Minibinder variants against a Bacteroidota helix-turn-helix transcriptional regulator

The target is a helix-turn-helix transcriptional regulator from Bacteroidota.

Target sequence: MKNKSNTISLDTMIDKHIGKKGTLKRETFEYELSIDLLGQAIREARQQKNLTQEELGEMVGVQKSQISKIENSVKNARIETILKVFSALGAKINFSIEINNRRLAI

Starting binder sequence: SKKEIILEEPQVVLRKIKGMSRASDIATVLRTLVRFIKNVADPDDQDAKDVIKTLKDFFNNVDDKLSDAEKKAQAVATVEKTVRMMAAVV

The predicted pose of the binder on its target:
């Protein structure tokens, strides 16, 4: 259905062009977006501590360019590096895994 | 909530974005827009490349010393540019 008020929600655009929740394409989109948002959360935590990307890189043992890449997407970062970054930022990490509506906390 | 932003004419979108209280909410909208465009646009489409570049420049060039209000103003300007370009992509 086309919205005649020149108003369309972002959720409606995603439903139309990618797929509704529960479809494979939609769930892949949501997963990839969550990886982007994790990188954004790292950037915001770094900024809240008044650290530059170079300073955070020095604390973790990686180059500034690696921090920049992680902040845009953690997709290709080693889990060890991601954990070191969170540790350097004073973050507490809790993993919650859900399989068939059953949650596993580690 | 972060995906409930209505894509409308730029002036209406700007009003809704300006009503958000935190720059992090705007950043979430912008990240969602980047991921959306990467999924729906032809990767060789120059307009899509221009939009993605604009959004990446925003994230890479946000001055860490800017106040929250200044970051919000910069994010709003980026949203306006992105909305104008999206009509050519989608």
């Amino acid at each position: 259905m086309k919205n005649k008020s020149n108003t369309i929600s972002l959720d409606t655009m995603i439903d139309k062009h990618i797929g509704k929740k529960g479809t494979l394409k939609r769930e892949t989109f949501e997963y990839e977006l969550s990886i982007d948002l994790l990188g954004q959360a790292i950037r915001e935590a770094r900024q809240q501590k008044n650290l530059t990307q170079e300073e955070l890189g020095e604390m973790v043992g990686v180059q500034k360019s690696q921090i920049s890449k992680i902040e845009n997407s953690v997709k290709n970062a080693r889990i060890e590096t991601i954990l070191k970054v969170f540790s350097a930022l004073g973050a507490k990490i809790n993993f919650s895994i859900e399989i068939n509506n059953r949650r596993l906390a580690i | 909530s972060k995906k409930e932003i209505i894509l409308e004419e730029p002036q209406v979108v700007l009003r809704k974005i300006k009503g958000m209280s935190r720059a992090s909410d705007i950043a979430t909208v912008l990240r969602t827009l980047v991921r959306f465009i990467k999924n729906v646009a032809d990767p060789d489409d120059q307009d899509a490349k221009d939009v993605i570049k604009t959004l990446k420049d925003f994230f890479n060039n946000v001055d860490d010393k800017l106040s929250d209000a200044e970051k919000k103003a910069q994010a709003v300007a980026t949203v306006e540019k992105t909305v104008r370009m999206m009509a050519a992509v989608v």

Every structure and every effect on binding described here is predicted by computation, not measured.

Design 1 makes two changes to the starting binder, Lys16Glu and Ser24Lys. Predicted affinity increases. In the binder's first helix, Lys16 has no steady partner, whereas Glu16 forms a hydrogen bond with the backbone of target Leu10. Position 24, in the second helix, only grazes target Glu44 as either serine or lysine. A carboxylate is well suited to accepting a hydrogen bond from a backbone amide, but the pose also shifts and the changes arrive together, so neither can take the credit. This design becomes the baseline.

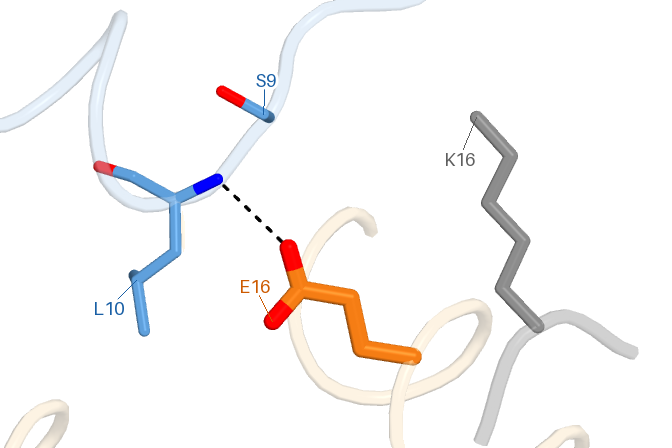
Lys16Glu near target Ser9 and Leu10, with the old binder laid onto the new pose, the old side chain in gray, the new one in orange and target residues in blue. Dashes in these pictures mark polar contacts in a single prediction; only those that persist from model to model count as bonds in the text.

Design 2 tries Arg35Gln in the second helix, and predicted affinity decreases sharply. In the baseline, binder Arg35 lies against target Phe29, Glu32 and Leu33 and forms salt bridges with Glu32 and Asp36. The variant has no reliable modelled pose. Glutamine is shorter and uncharged, so it probably gives up both the ion pairs and some of the packing. Arg35 stays.

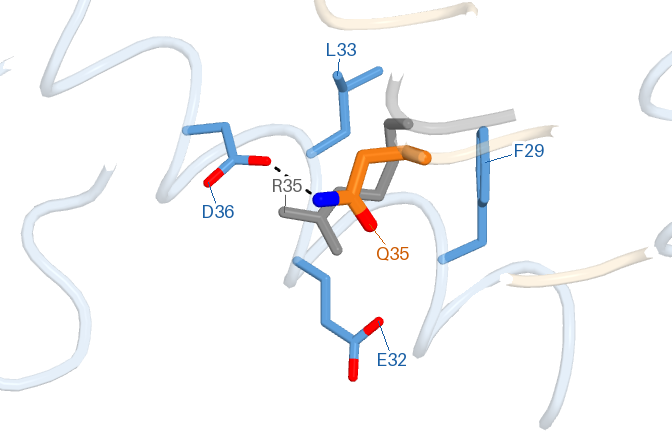
Arg35Gln with target Phe29, Glu32, Leu33 and Asp36.

Design 3 combines Lys24His and Phe36His. The result is a large decrease in predicted affinity, and the baseline stands. Binder Lys24 has only a marginal contact with target Glu44, while binder Phe36 rests on target Ile14, His17 and Ile18. The variant cannot be placed on the target with confidence. A smaller, more polar ring may suit that mostly hydrophobic patch poorly, although this pair does not separate the two positions.

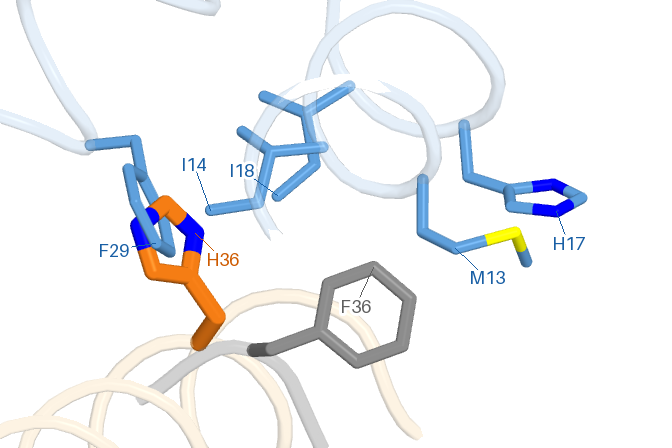
Phe36His laid onto the earlier design's pose, among target Met13, Ile14, His17, Ile18 and Phe29.

Design 4 carries Glu9Ile and Arg35Tyr, which leave predicted affinity about the same. Binder position 9 touches target Leu10 and Met13 with either side chain. Tyr35 still lies against target Phe29 and Glu32 but loses Leu33 and both salt bridges, while binder Arg31 picks up a salt bridge to target Asp36. Aromatic packing and this replacement ion pair may make up for the loss, or Ile9 may mask a cost. Neither change is kept.

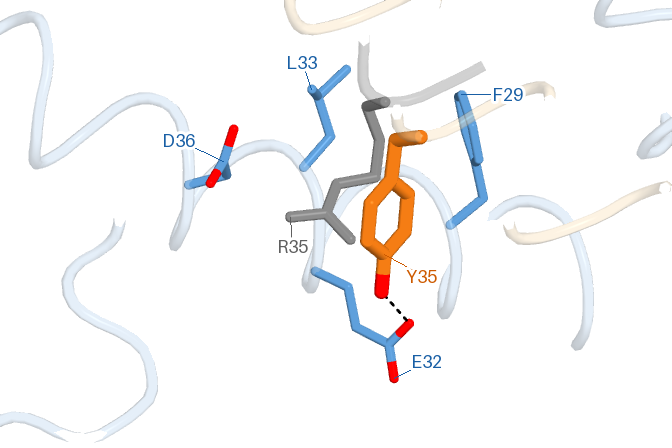
Arg35Tyr beside target Phe29, Glu32, Leu33 and Asp36.

Design 5 introduces Phe59Ile in the third helix. On its own, this increases predicted affinity. Binder Phe59 makes a backbone hydrogen bond to target Arg43, whereas Ile59 only brushes target Gln40 and Arg43. Elsewhere, binder Val12 comes to rest on target Met13. The local contacts do not explain the gain, which may come from a small adjustment in how the helices sit. Ile59 joins the baseline.

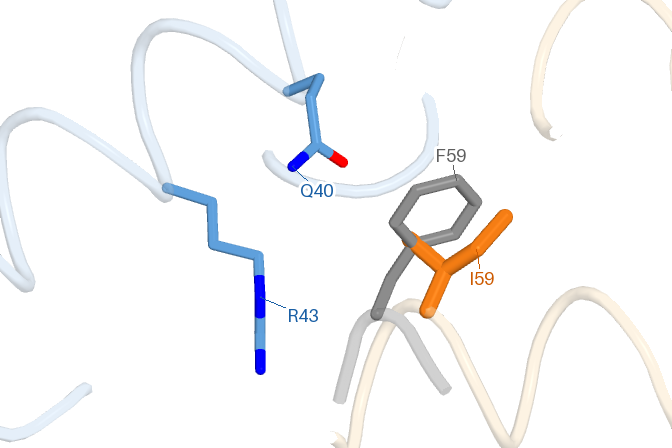
Phe59Ile near target Gln40 and Arg43.

Design 6 makes the single change Glu9Ala in the first helix, and predicted affinity increases. Both side chains contact target Met13. Binder Glu16 loses its packing against target Leu10, and binder Arg31 loses its hydrogen bond to target Asn72, so no added contact accounts for the result. One possibility is that alanine avoids the cost of holding a charge beside a nonpolar surface. Ala9 is carried forward.

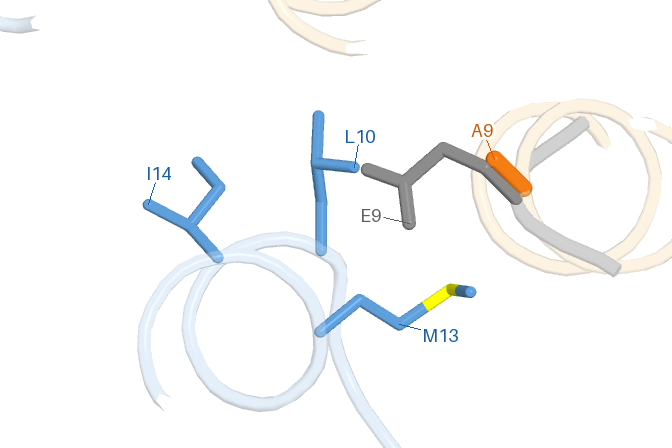
Glu9Ala with target Leu10, Met13 and Ile14.

Design 7 brings together Glu8Gln, Val40Arg and Asn60Gln. Predicted affinity decreases steeply. In the baseline, binder Glu8 lies on target Met13, binder Val40 sits at the edge of target His17 and Ile18, and binder Asn60 forms hydrogen bonds with target Arg43 and Asn72. No dependable pose emerges for the variant. A bulky charge beside the hydrophobic patch could be responsible, as could a longer amide that misplaces a hydrogen bond. All three changes are dropped.

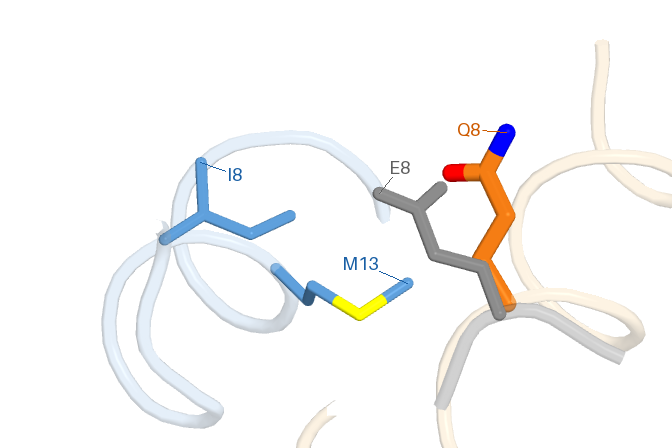
Glu8Gln laid onto the earlier design's pose, near target Ile8 and Met13.

Design 8 applies Arg15Glu, Lys24Ser and Val29Ile, and together they increase predicted affinity. All three sit at the margin of the interface. Binder Arg15 grazes target Ile8, and Glu15 has no steady contact. Position 24, now back to its starting serine, still skims target Glu44, and position 29 still skims target Leu10.

The main differences lie elsewhere. Binder Phe36 now reaches target Leu10 as binder Val12 leaves it, binder Arg31 regains its bond to target Asn72, and a backbone hydrogen bond from binder Ile59 to target Arg43 disappears. The benefit seems indirect and cannot be assigned to one change. This design is the new baseline.

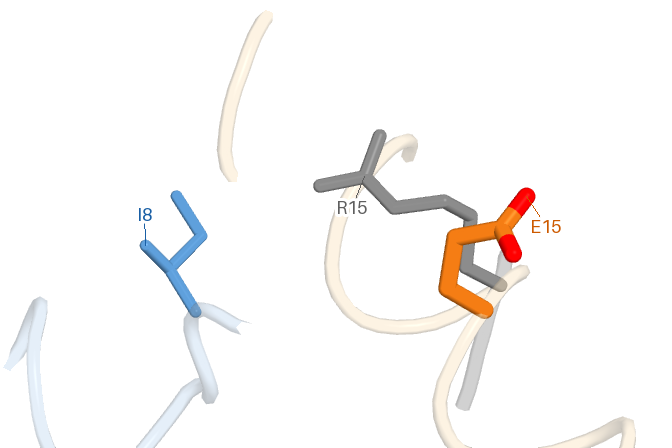
Arg15Glu near target Ile8.

Design 9 pairs Arg31Asn with Arg35Pro, and predicted affinity decreases. Binder Arg31 lies along target Leu37 and Gln40 and forms hydrogen bonds with Gln40 and Asn72, while Asn31 keeps just the bond to Gln40. Pro35 touches only target Phe29 and makes no salt bridges. Binder Thr28 also leaves target Leu37, though it and Ser24 gain bonds to target Gln40. Reduced packing, lost ion pairs and proline's tendency to distort a helix could all contribute. The baseline keeps both arginines.

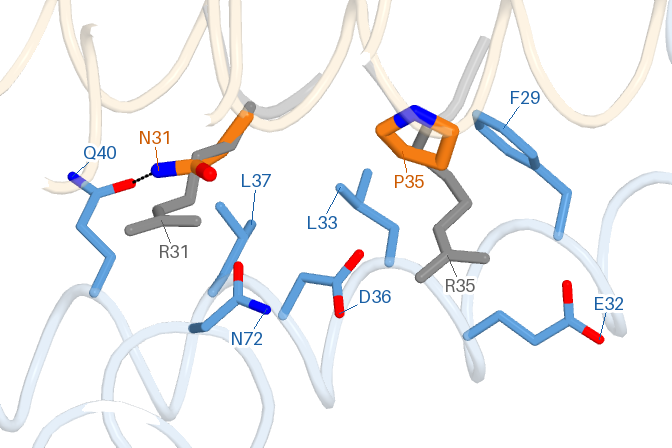
Arg31Asn and Arg35Pro facing target Phe29, Glu32, Leu33, Asp36, Leu37, Gln40 and Asn72.

Design 10 contains Val12Glu, Ser24Arg and Ala27Ser. The set decreases predicted affinity and is not retained. Binder Glu12 keeps valine's contacts with target Ile8 and Met13 but loses Ser9. Arg24 gains a salt bridge to target Glu44, and Ser27 trades packing against target Gln40 for a hydrogen bond. Meanwhile, binder Arg31 and Asn60 both lose their bonds to target Asn72. Those losses, or a carboxylate placed against two nonpolar side chains, may outweigh the new polar contacts.

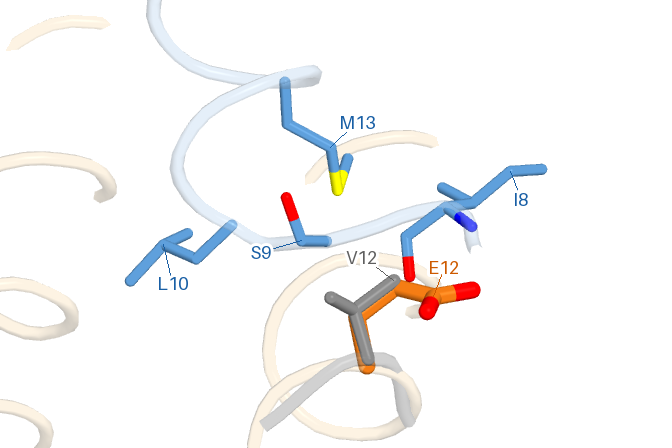
Val12Glu with target Ile8, Ser9, Leu10 and Met13.

Design 11 tests Phe36Gln alone. Predicted affinity decreases by a wide margin. In this baseline, binder Phe36 contacts target Leu10, Met13, Ile14, His17 and Ile18, and with glutamine the complex has no trustworthy pose. A flexible polar amide is presumably unable to cover this patch as a phenyl ring does. That reading also fits the histidine variant in design 3. Phe36 remains.

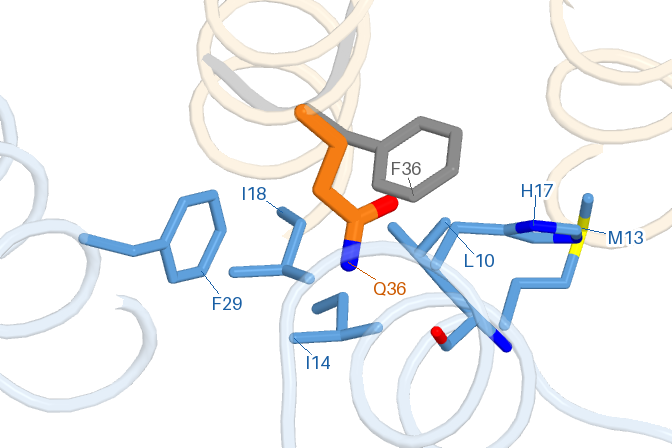
Phe36Gln laid onto the earlier design's pose, among target Leu10, Met13, Ile14, His17, Ile18 and Phe29.

Design 12 alters the second helix with Ser24Tyr, Ala27Lys and Thr32Leu, giving a decrease in predicted affinity. Tyr24 settles against target Gln40 and Glu44, and Leu32 adds target Ile14 and Phe29 to threonine's contacts with Leu10 and Leu33. However, Lys27 gives up alanine's packing on target Gln40 and puts a positive charge near target Arg43. Binder Arg35 also loses target Leu33, and binder Phe36 loses target Leu10. Charge repulsion and crowding of these neighbours are both plausible causes. The baseline is unchanged.

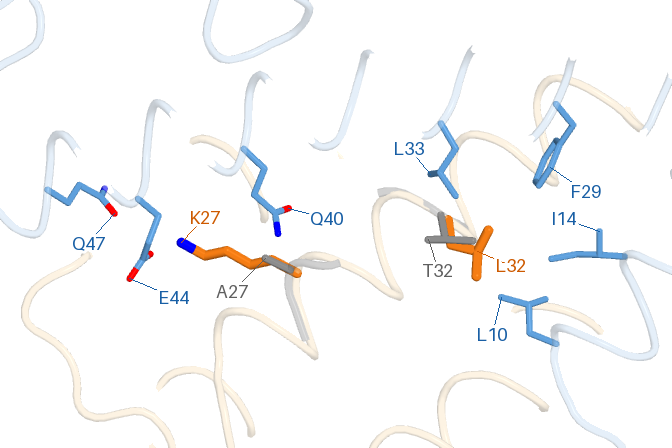
Thr32Leu and Ala27Lys with target Leu10, Ile14, Phe29, Leu33, Gln40, Glu44 and Gln47.

Design 13 has only Arg35Leu. Predicted affinity decreases, so arginine stays. Leucine preserves the packing against target Phe29, Glu32 and Leu33 but cannot form the salt bridges to Glu32 and Asp36. Binder Arg31 also moves its hydrogen bond to the backbone of target Asn72. The result suggests that charge at position 35 adds something beyond packing. The larger drop with glutamine, albeit from an earlier baseline, suggests that nonpolar contact matters too.

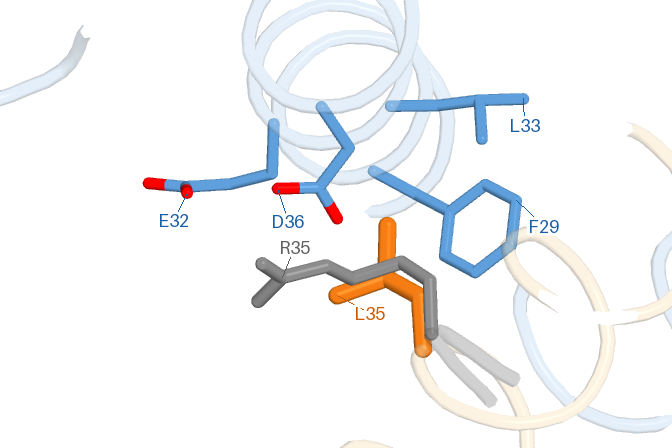
Arg35Leu beside target Phe29, Glu32, Leu33 and Asp36.

Design 14 groups Ile5Leu, Glu8Leu and Arg35Tyr, and predicted affinity decreases. Binder positions 5 and 8 keep their respective contacts with target His17 and Met13. Tyr35 lies on target Phe29, Glu32 and Asp36, without arginine's salt bridges. As in design 4, binder Arg31 pairs with target Asp36, but here it loses target Asn72, and binder Ala27 leaves target Gln40. Both the baseline and the accompanying changes differ from design 4, so tyrosine's own effect is unresolved. Nothing is carried forward.

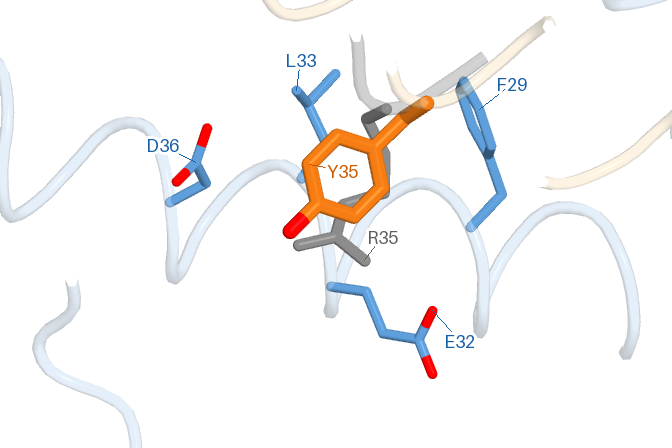
Arg35Tyr facing target Phe29, Glu32, Leu33 and Asp36.

Design 15 makes the change Arg31His, with predicted affinity essentially unchanged. Histidine retains the packing on target Leu37 and Gln40 and the hydrogen bond to Gln40. It loses the bond to target Asn72 but also removes a like charge from beside target Arg43. Binder Lys56 now bonds to Asn72, while binder Phe36 loses target Leu10 and binder Asn60 loses its backbone bond to Arg43. These gains and losses appear to cancel, and the baseline keeps Arg31.

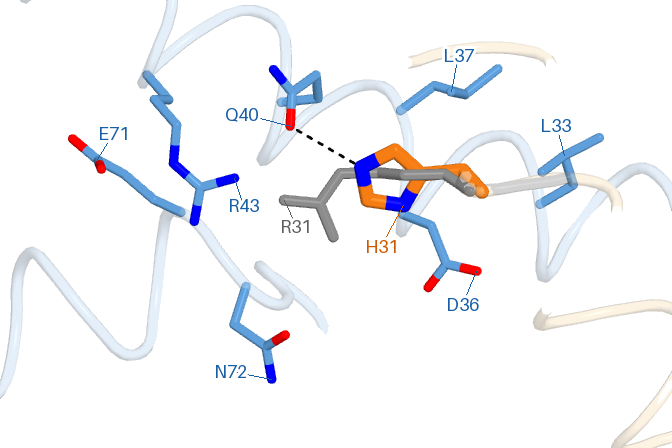
Arg31His among target Leu33, Asp36, Leu37, Gln40, Arg43, Glu71 and Asn72.

Design 16 combines Glu16Trp and Ile59Arg. Predicted affinity decreases. Trp16 lies on target Thr7 and Ser9 and bonds to the backbone of Ile8, replacing glutamate's bond to the backbone of Leu10. Arg59 forms hydrogen bonds with target Arg43 and Asn72, but binder Asn60 loses its backbone bond to the former and binder Arg31 its bond to the latter. Binder Ala27 also leaves target Gln40. Despite further hydrogen bonds from the second helix, the new contacts may displace more useful ones. Neither change is kept.

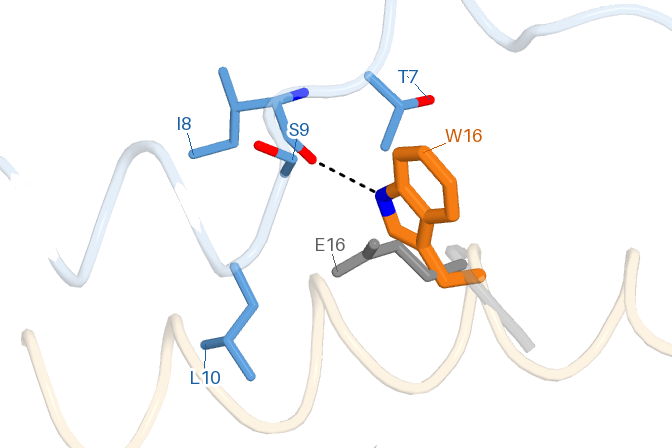
Glu16Trp with target Thr7, Ile8, Ser9 and Leu10.

The best design overall is design 8, whose predicted affinity is far higher than that of the start and whose interface is modelled with confidence. It differs from the start by Glu9Ala, Arg15Glu, Lys16Glu, Val29Ile and Phe59Ile.

Final binder sequence: SKKEIILEAPQVVLEEIKGMSRASDIATILRTLVRFIKNVADPDDQDAKDVIKTLKDFINNVDDKLSDAEKKAQAVATVEKTVRMMAAVV

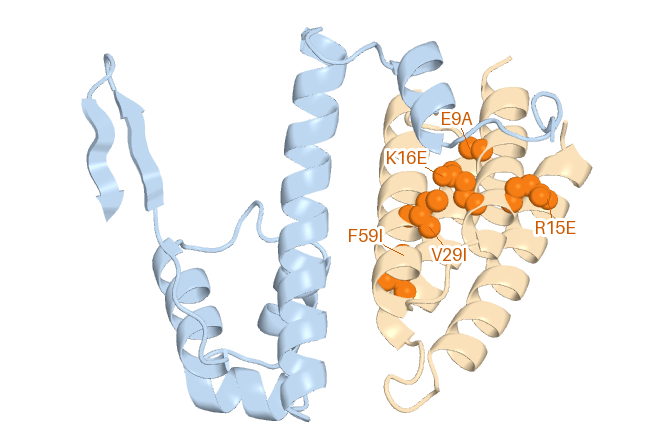
The whole final complex, with the target in pale blue, the binder in pale orange and side chains that differ from the start as orange spheres.

The predictions favor a binder anchored by two neighbours on its second helix. Position 36 does best with a large hydrophobic ring, phenylalanine, over target Leu10, Met13, Ile14, His17 and Ile18. Position 35 is best served by arginine, whose long chain lies on target Phe29 and Leu33 while its charge meets Glu32 and Asp36. Tyrosine holds level there in only one of two combinations. Position 31 is more forgiving, accepting arginine or histidine against target Leu37 and Gln40.

Around these anchors, the favored binder has small or nonpolar side chains at positions 9 and 12 facing target Met13, and glutamate at 16 accepting a hydrogen bond from the backbone of target Leu10. It keeps compact residues at 27 and 32, isoleucine in place of phenylalanine at 59, and asparagine at 60 toward target Arg43 and Asn72. Of these, only Ala9 and Ile59 are supported by single changes.

The predictions argue most strongly against polar replacements at binder position 36 and glutamine at 35, and also against leucine at 35. On the weaker evidence of combined changes, they discourage proline at 35, new charges beside the hydrophobic patch at 12 or 40, and positive residues at 27 or 59 near target Arg43. Extra contacts at the rim bring no predicted gain in the designs where they come at the expense of existing ones.